# Side-chain swaps in a minibinder for glutamyl-tRNA amidotransferase

The target is a bacterial glutamyl-tRNA amidotransferase, possibly a single domain of it.

Target sequence: MALEDRLVEEMKQAMKSSDKLRLSTIRMIRTAVKNKEIEQRKPLDDEGIIRVIQGMVRKSEESVEQFKAGGRMDLVEKETKEIETMKSYLPQPLSREEVLKVIDQTIEETQATSLKDLGKVMKSLMPKLGGKVDGALVNQWVKERLSP

Starting binder: SEEIEEYLESMAADAASYVERQSRRLRAALRAPRNSGGLNPGVLKEIVRAFAREVIAYVQMMREDIEIIKRESR

Backbone model:
């Protein structure tokens, strides 16, 4: 099921079940997707929608820090619940253990033996991870694996 | 009956909350420190345009919601 279709179906279910937080959050997601489609003048695919949701999460996390600094714990609580709902539509992140298994497999496949091979390992590795993990973190872990 | 009234109240509350969220962002953008140039007309125009884009998109999403409700109520 395409992510857009899932968002619409869960919106319908939230309406029927009176799940106000989920409903308002889905409305915000669909608004942000609409804005992006207008900006680029074409529909978003699943990866485009995922990027929109990831951006919304980042903005909301920044807002949480601002609200904490201003003593607005009521807004912190609301924003945190919205973040949790947004994240439920993202692919589950890979665990460190899962990423390390893919790193080790890729090092073997590319016959990498040292930091000189970092670029070749990253080129082969990143498509396998599909954006489910921070690229800077992956780079660090590959460097550690290739270093004595 | 009451289900429809609750849905309309939810939509009204969400619209109010969304505009308030965008108003907070607008105010924050107008008050943000700037390295140079201050709040020139070009920067002001972009801040206001960002607010307008968010509100317009929300209204468009609400129109789509109404169409979905019509289909589900048949």
């Amino acid at each position: 099921m395409a992510l857009e279709d899932r968002l619409v179906e869960e919106m319908k279910q939230a309406m029927k079940s009176s799940d106000k937080l989920r409903l308002s959050t889905i409305r915000m997601i669909r608004t942000a997707v609409k804005n992006k489609e207008i900006e680029q003048r074409k529909p978003l695919d699943d990866e485009g929608i995922i990027r929109v949701i990831q951006g919304m999460v980042r903005k909301s996390e920044e807002s949480v820090e601002q609200f904490k600094a201003g003593g607005r714990m009521d807004l912190v609580e609301k924003e945190t619940k919205e973040i949790e709902t947004m994240k439920s539509y993202l692919p589950q992140p890979l665990s460190r253990e899962e990423v390390l298994k893919v790193i080790d497999q890729t090092i073997e496949e590319t016959q990498a033996t040292s930091l000189k091979d970092l670029g070749k390992v990253m080129k082969s590795l990143m498509p396998k991870l599909g954006g489910k993990v921070d690229g800077a973190l992956v780079n660090q872990w590959v460097k550690e694996r290739l270093s004595p | 009956s009451e289900e429809i009234e609750e849905y309309l109240e939810s939509m009204a509350a969400d619209a109010a909350s969304y505009v308030e969220r965008q108003s907070r962002r607008l105010r924050a953008a107008l008050r943000a420190p700037r390295n140079s140039g201050g709040l020139n007309p070009g920067v002001l125009k972009e801040i206001v345009r960002a607010f307008a884009r968010e509100v317009i998109a929300y209204v468009q999403m609400m129109r789509e919601d109404i169409e979905i409700i019509k289909r589900e109520s048949r």

Every structure here, and every gain, loss or tie, is a computed estimate rather than a measurement.

## Step 1: Gln60 to Leu

Gln60, on the binder's second helix, only grazes target Lys34 and Ile38. What does a hydrophobic leucine do here?

Result: The swap is predicted to be neutral, so the starting design remains the incumbent, the best design so far. Leucine packs against both target residues, but the closer contact brings no evident gain.

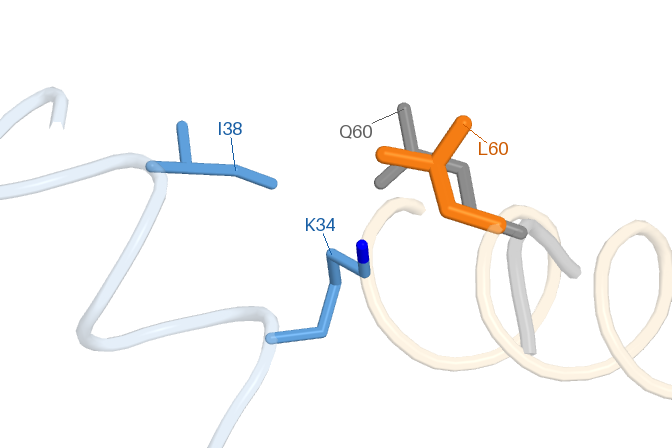
Gln60 to Leu beside target Lys34 and Ile38, with the old side chain gray, the new one orange and target residues blue. Each close-up shows one of several predicted models, with close polar atoms joined by dashes; the text counts only contacts that most of the models share.

## Step 2: Tyr18 to Phe

Tyr18, on the binder's first helix, rests against target Met28 and Thr31. What follows from removing its hydroxyl?

Result: The variant outperforms in silico and becomes the incumbent. Phe18 has no lasting target contact, and binder Asp14 loses its packing on target Ser24 and its salt bridge to Arg27. Binder Arg53, however, now engages target Asn35 and Ile38, so the gain may come from a shift in how the binder sits.

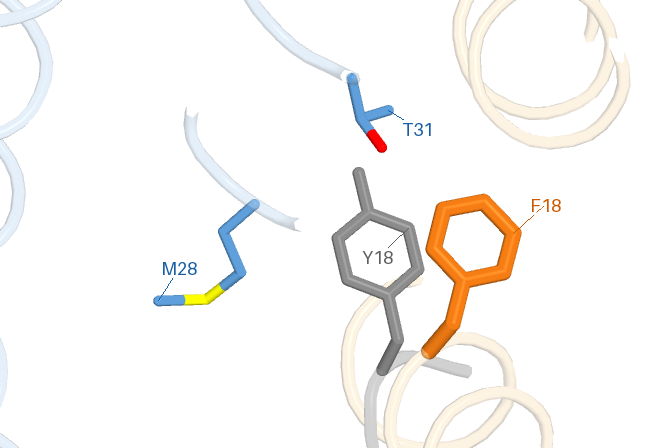
Tyr18 to Phe, with target Met28 and Thr31.

## Step 3: Arg53 to Lys and Tyr58 to Asp

On the second helix, binder Arg53 hydrogen-bonds to target Asn35 and lies against Ile38 and Glu39, while binder Tyr58 covers target Thr31. How do lysine and aspartate compare?

Result: The pair is predicted to be severely damaging and is dropped. No reliable bound arrangement emerges. Replacing a ring with a short, charged group that is costly to bury is a plausible cause, but the two swaps cannot be separated.

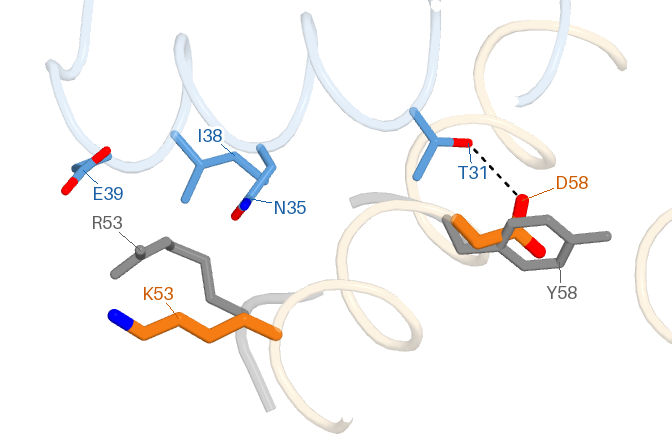
Arg53 to Lys and Tyr58 to Asp, with target Thr31, Asn35, Ile38 and Glu39.

## Step 4: Ala57 to Ile and Ile68 to Val

Binder Ala57 sits against target Thr31, Lys34 and Asn35, and farther along the second helix Ile68 meets target Val8. What if the first grows and the second shrinks?

Result: This design is less likely to bind, by the model, and the incumbent stays. Ile57 keeps alanine's partners, Val68 moves to target Lys12 and Met15, and the first helix trades several contacts for others. Extra bulk at 57 may nudge the binder aside, though either swap could be responsible.

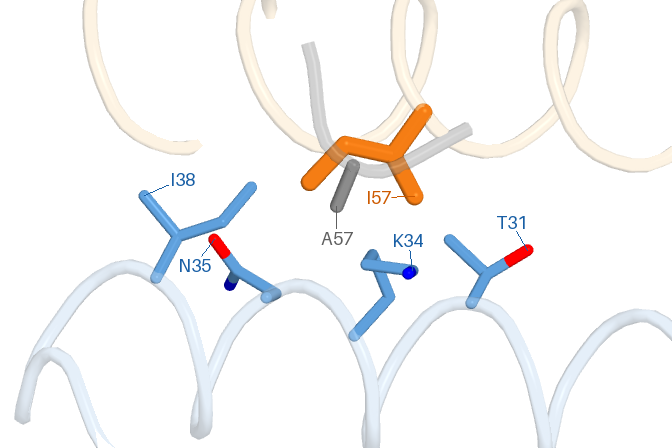
Ala57 to Ile, with target Thr31, Lys34, Asn35 and Ile38.

## Step 5: Ser73 to Phe

Ser73, in the binder's tail beyond the second helix, has no regular partner on the target. What does an aromatic ring change?

Result: The swap is predicted to be beneficial and is carried forward. Phe73 lies on target Met15, binder Arg53 gains a salt bridge to target Glu39, and binder Met61 reaches target Thr31. The benefit could come from the ring itself or from this closer fit along the helix.

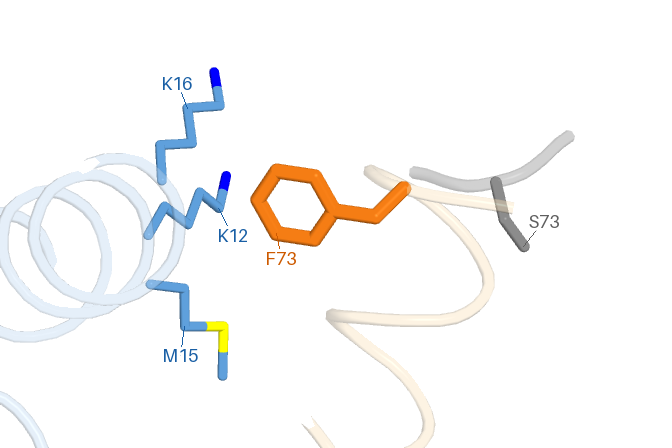
Ser73 to Phe, with the old binder laid onto the new pose near target Lys12, Met15 and Lys16.

## Step 6: Phe73 to His

Binder Phe73 now rests on target Met15. How does a smaller, more polar ring fare?

Result: Histidine is predicted to be tolerated, and the incumbent keeps Phe73. His73 holds no steady contact, which suggests that touching target Met15 is not the whole explanation for phenylalanine's gain.

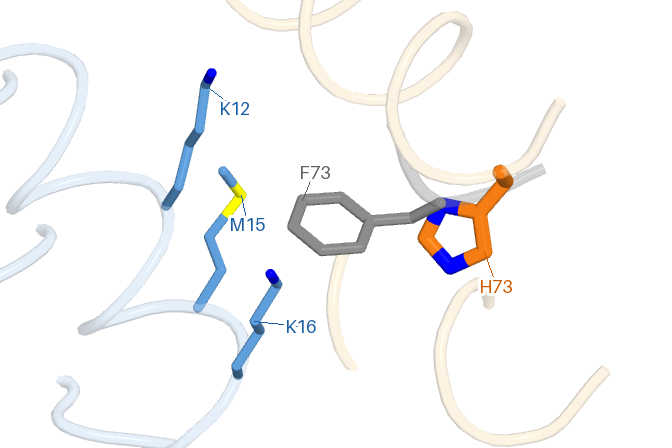
Phe73 to His, with target Lys12, Met15 and Lys16.

## Step 7: Ala57 to Gly

The methyl group of binder Ala57 fits against target Thr31, Lys34 and Asn35. What happens without it?

Result: The swap is predicted to be strongly deleterious and is discarded. Gly57 makes a backbone hydrogen bond to target Asn35, but the packing is gone, and binder Arg53 loses contacts with target Asn35, Ile38 and Glu39. Glycine probably leaves a gap and loosens the helix.

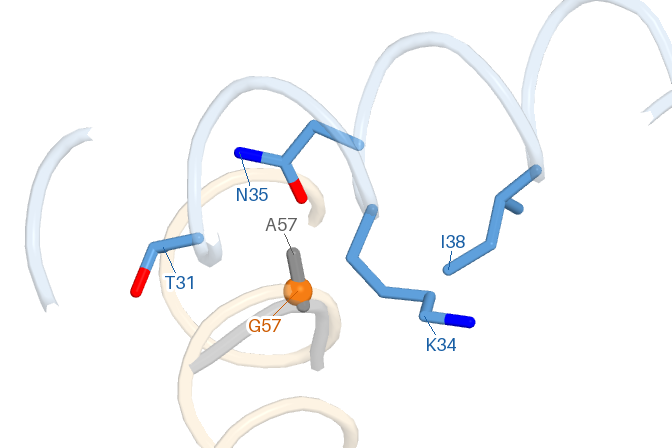
Ala57 to Gly, with target Thr31, Lys34, Asn35 and Ile38.

## Step 8: Glu64 to Phe

Glu64, on the binder's second helix, forms salt bridges with target Arg30 and Lys34. What is the effect of an uncharged ring?

Result: The variant underperforms by a wide margin in silico, leaving the incumbent in place. Phe64 merely brushes target Arg30, and binder Arg53 loses its salt bridge to target Glu39. This positive patch appears to need an acidic partner.

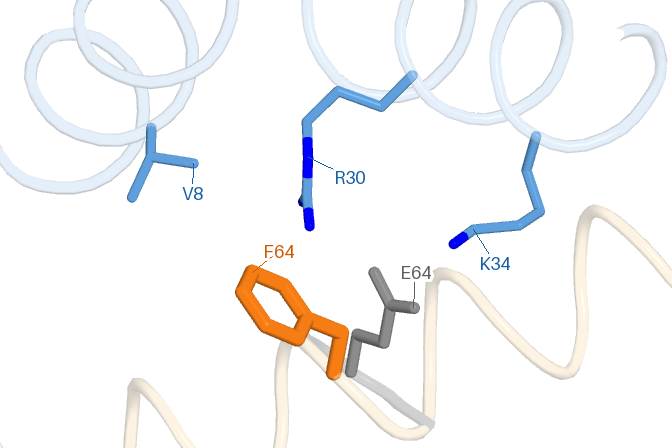
Glu64 to Phe, with target Val8, Arg30 and Lys34.

## Step 9: Phe73 to Tyr

Binder Phe73 still lies on target Met15. Does adding a hydroxyl matter?

Result: The model finds the design about as likely to bind, so Phe73 stays. Tyr73 only skims target Lys16. With histidine also tolerated, this tail position seems to accept various rings without requiring a particular contact.

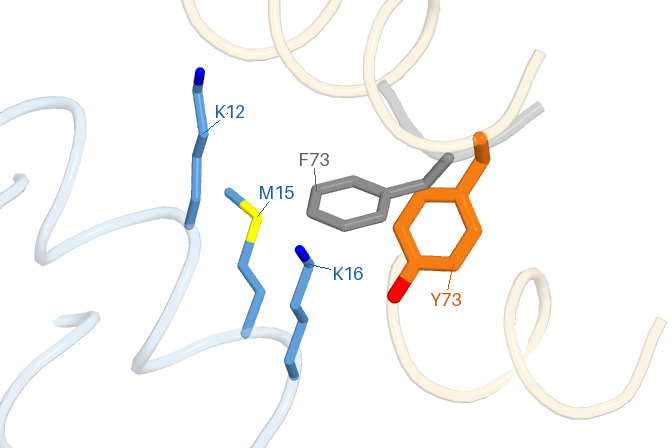
Phe73 to Tyr, with target Lys12, Met15 and Lys16.

## Step 10: Arg53 to Gly and Phe73 to Leu

Binder Arg53 engages target Asn35, Ile38 and Glu39, and binder Phe73 meets target Met15. How does the design respond to shrinking both?

Result: The combination is predicted to be deleterious and is not kept. Gly53 hardly reaches target Asn35, Leu73 finds no stable partner, and binder Met61 leaves target Thr31. A more flexible helix, the missing ring or both could account for the decline.

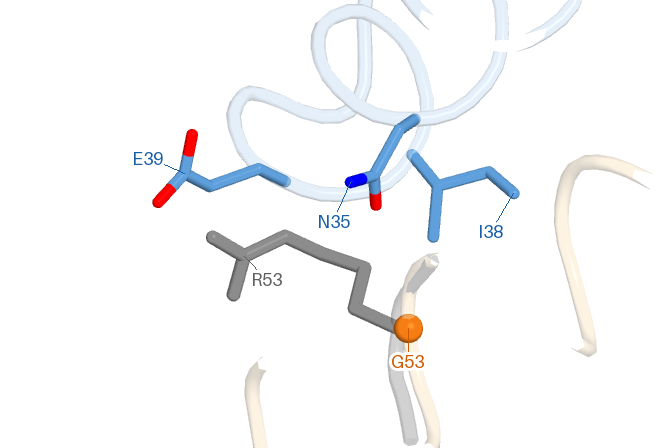
Arg53 to Gly, with target Asn35, Ile38 and Glu39.

## Step 11: Tyr7 to Asn and Met61 to Val

Tyr7, early in the binder's first helix, touches target Met15. Met61, on the second, spreads over target Arg27, Arg30 and Thr31. What do shorter side chains do?

Result: Together they are predicted to be advantageous, giving a new incumbent. Asn7 still meets target Met15, and Val61 keeps target Arg30 and Thr31. Binder Ile68 gains target Met15, while binder Ser10 and Asp14 lose contacts with target Arg27. Less bulk may let the helices settle closer, but neither swap can claim the credit alone.

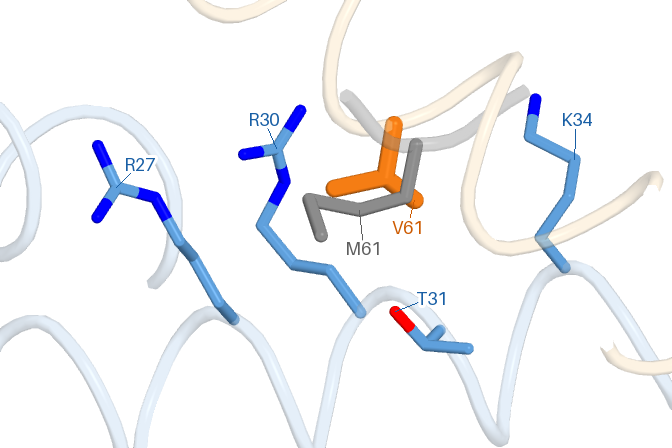
Met61 to Val, with target Arg27, Arg30, Thr31 and Lys34.

## Step 12: Ala28 to Phe

Ala28, late in the binder's first helix, makes no sustained contact with the target. What comes of a much larger side chain?

Result: The effect is predicted to be neutral, and the incumbent stands. Phe28 just grazes target Gln66, and binder Arg21 comes near the like-charged target Lys78. The ring probably lies too far out to bury much surface.

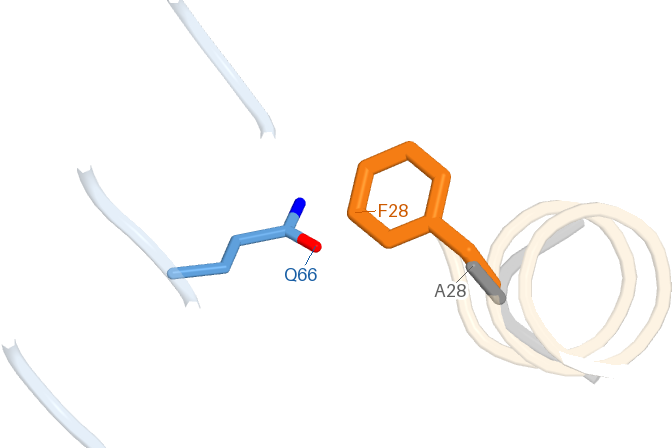
Ala28 to Phe, with the old binder laid onto the new pose near target Gln66.

## Step 13: Ser10 to Gln and Tyr58 to His

Binder Ser10, on the first helix, lightly touches target Leu23 and Arg27, while binder Tyr58 lies on target Thr31. How do a longer polar chain and a smaller ring perform?

Result: The design is more likely to bind, by the model, and takes over as the incumbent. Gln10 reaches target Lys20, and His58 adds a hydrogen bond to target Thr31 while still packing there. Binder Met11 and Asp14 settle against target Arg27, although binder Arg21 nears target Lys78. Unlike the earlier aspartate, histidine offers both a ring and a polar partner for threonine, which may help, but its share of the gain is unknown.

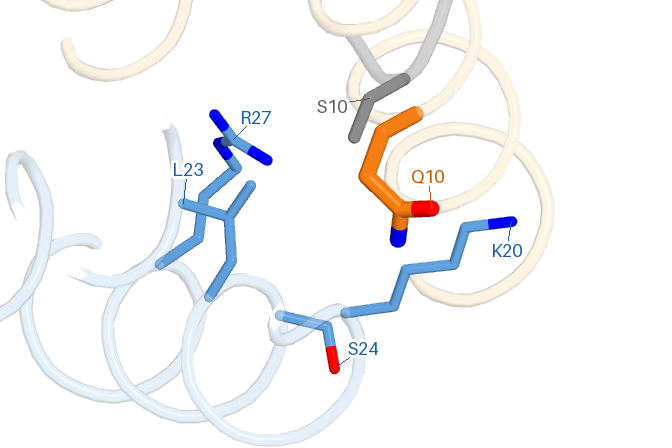
Ser10 to Gln, with target Lys20, Leu23, Ser24 and Arg27.

## Step 14: Arg24 to Tyr and Ala28 to Phe

On the first helix, binder Arg24 barely reaches target Phe67, and binder Ala28 has no steady partner. What do aromatic rings at both sites do?

Result: The pair underperforms in silico and is set aside. Tyr24 only brushes target Gln66, and Phe28 makes no lasting contact. Since Phe28 alone was neutral on an earlier incumbent, suspicion falls on Tyr24 or the combination, though the contacts do not explain the loss.

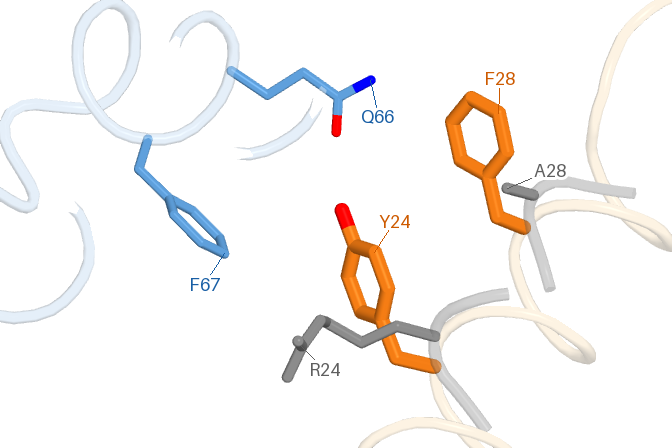
Arg24 to Tyr and Ala28 to Phe, with target Gln66 and Phe67.

## Step 15: Arg25 to Gln and Gln60 to Leu

Binder Arg25, on the first helix, has a glancing contact with target Lys59, and binder Gln60 now packs on target Lys34. What if one loses its charge and the other its polarity?

Result: The swaps are predicted to be tolerated, with no change of incumbent. Gln25 has no regular target contact, and Leu60 meets target Lys34 as glutamine did. Any repulsion relieved at position 25 is probably minor.

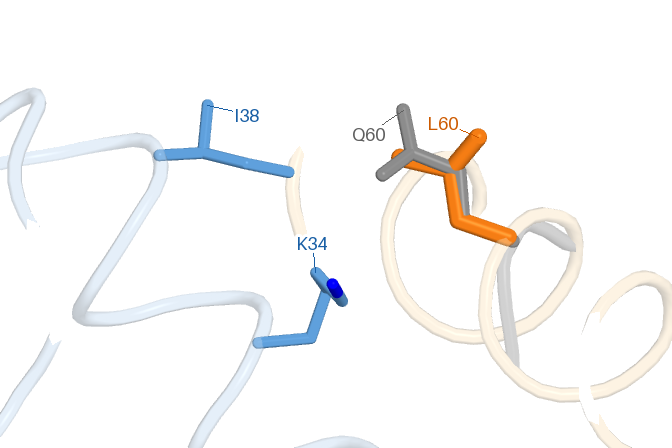
Gln60 to Leu, with target Lys34 and Ile38.

## Step 16: Asn40 to Thr and Arg53 to Ser

Asn40, in the loop between the binder's helices, has no steady target contact. Binder Arg53 hydrogen-bonds to target Asn35, packs on Ile38 and pairs with Glu39. How do threonine and serine fare?

Result: The outcome is predicted to be neutral, so the incumbent is retained. Thr40 likewise finds no partner, Ser53 keeps only the hydrogen bond to target Asn35, and binder Val61 picks up target Lys34. Arginine's salt bridge and packing therefore look dispensable in this setting.

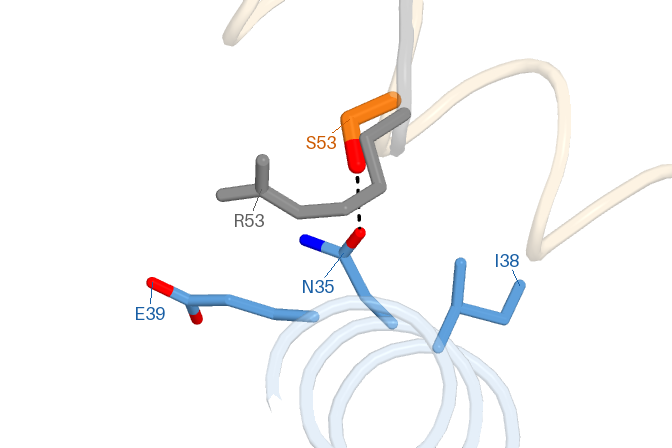
Arg53 to Ser, with target Asn35, Ile38 and Glu39.

## Step 17: Phe18 to Tyr

Binder Phe18 makes only faint contact with target Thr31. What does restoring the original tyrosine do?

Result: The variant performs on a par with the incumbent in silico, and Phe18 stays. Tyr18 again packs on target Met28 and Thr31, while binder Arg53 lets go of target Asn35 and Ile38. This reverses the trade in step 2 at no clear cost, so phenylalanine's advantage seems to depend on the rest of the binder.

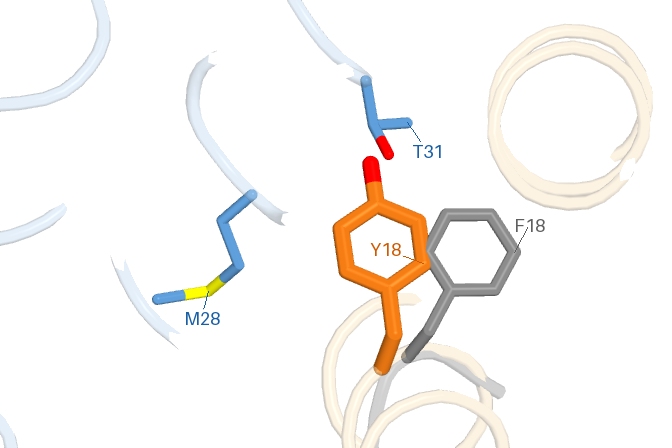
Phe18 to Tyr, with target Met28 and Thr31.

## Step 18: Val61 to Leu

Binder Val61 sits against target Arg30 and Thr31. What difference does one more carbon make?

Result: Leucine is predicted to be damaging, and valine is kept. Leu61 also reaches target Lys34, but binder Gln60 loses that residue and binder Ile68 loses target Met11. The longer chain may prop the helix away from the target, consistent with the gain when methionine was replaced in step 11.

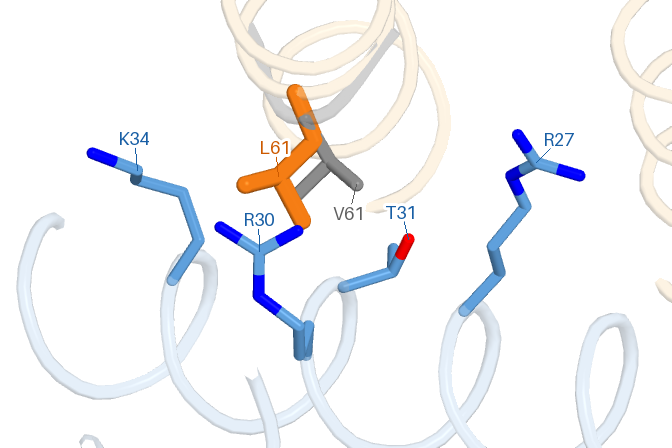
Val61 to Leu, with target Arg27, Arg30, Thr31 and Lys34.

## The final design and what the target wants

The best design overall is the incumbent from step 13. It carries Tyr7 to Asn, Ser10 to Gln, Tyr18 to Phe, Tyr58 to His, Met61 to Val and Ser73 to Phe. By the model, it is far more likely to bind than the starting design, and its interface is predicted with confidence.

Final binder: SEEIEENLEQMAADAASFVERQSRRLRAALRAPRNSGGLNPGVLKEIVRAFAREVIAHVQVMREDIEIIKREFR

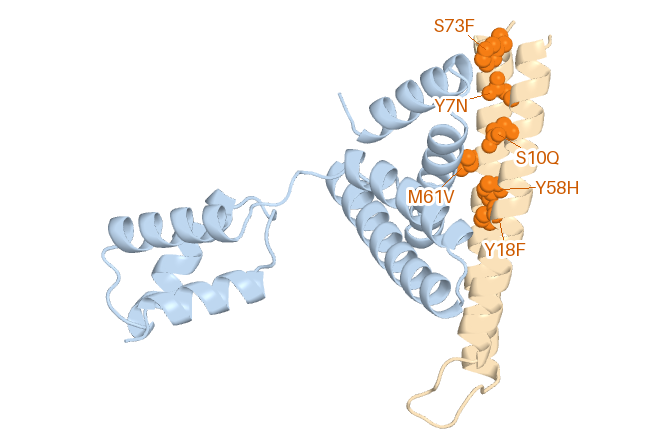
The final complex, with the target pale blue, the binder pale orange and side chains that differ from the start as orange spheres.

The predictions favor a binder whose second helix carries most of the interface, with acids facing the target's basic residues. The clearest case is binder Glu64, opposite target Arg30 and Lys34. Binder Asp14 and Asp65 pair with target Arg27, binder Glu72 with target Lys12 and Lys16, and binder Arg21 with target Glu79 and Glu82, though these positions were never varied.

Against target Thr31, Lys34 and Asn35, the modelled preference is for compact side chains: alanine at binder position 57, valine at 61, and a ring at 58, where histidine can hydrogen-bond. Binder Ile68 and Ile69 cover the hydrophobic patch around target Met15, and an aromatic residue at 73 is favored over serine. Binder positions 18 and 60 allow some choice, and serine can stand in at 53, at least alongside Thr40.

The predictions argue against glycine at 57, leucine at 61 and trading the acid at 64 for a hydrophobic ring. Aspartate at 58, isoleucine at 57, glycine at 53 and tyrosine at 24 are also suspect, although each was tried only alongside another swap.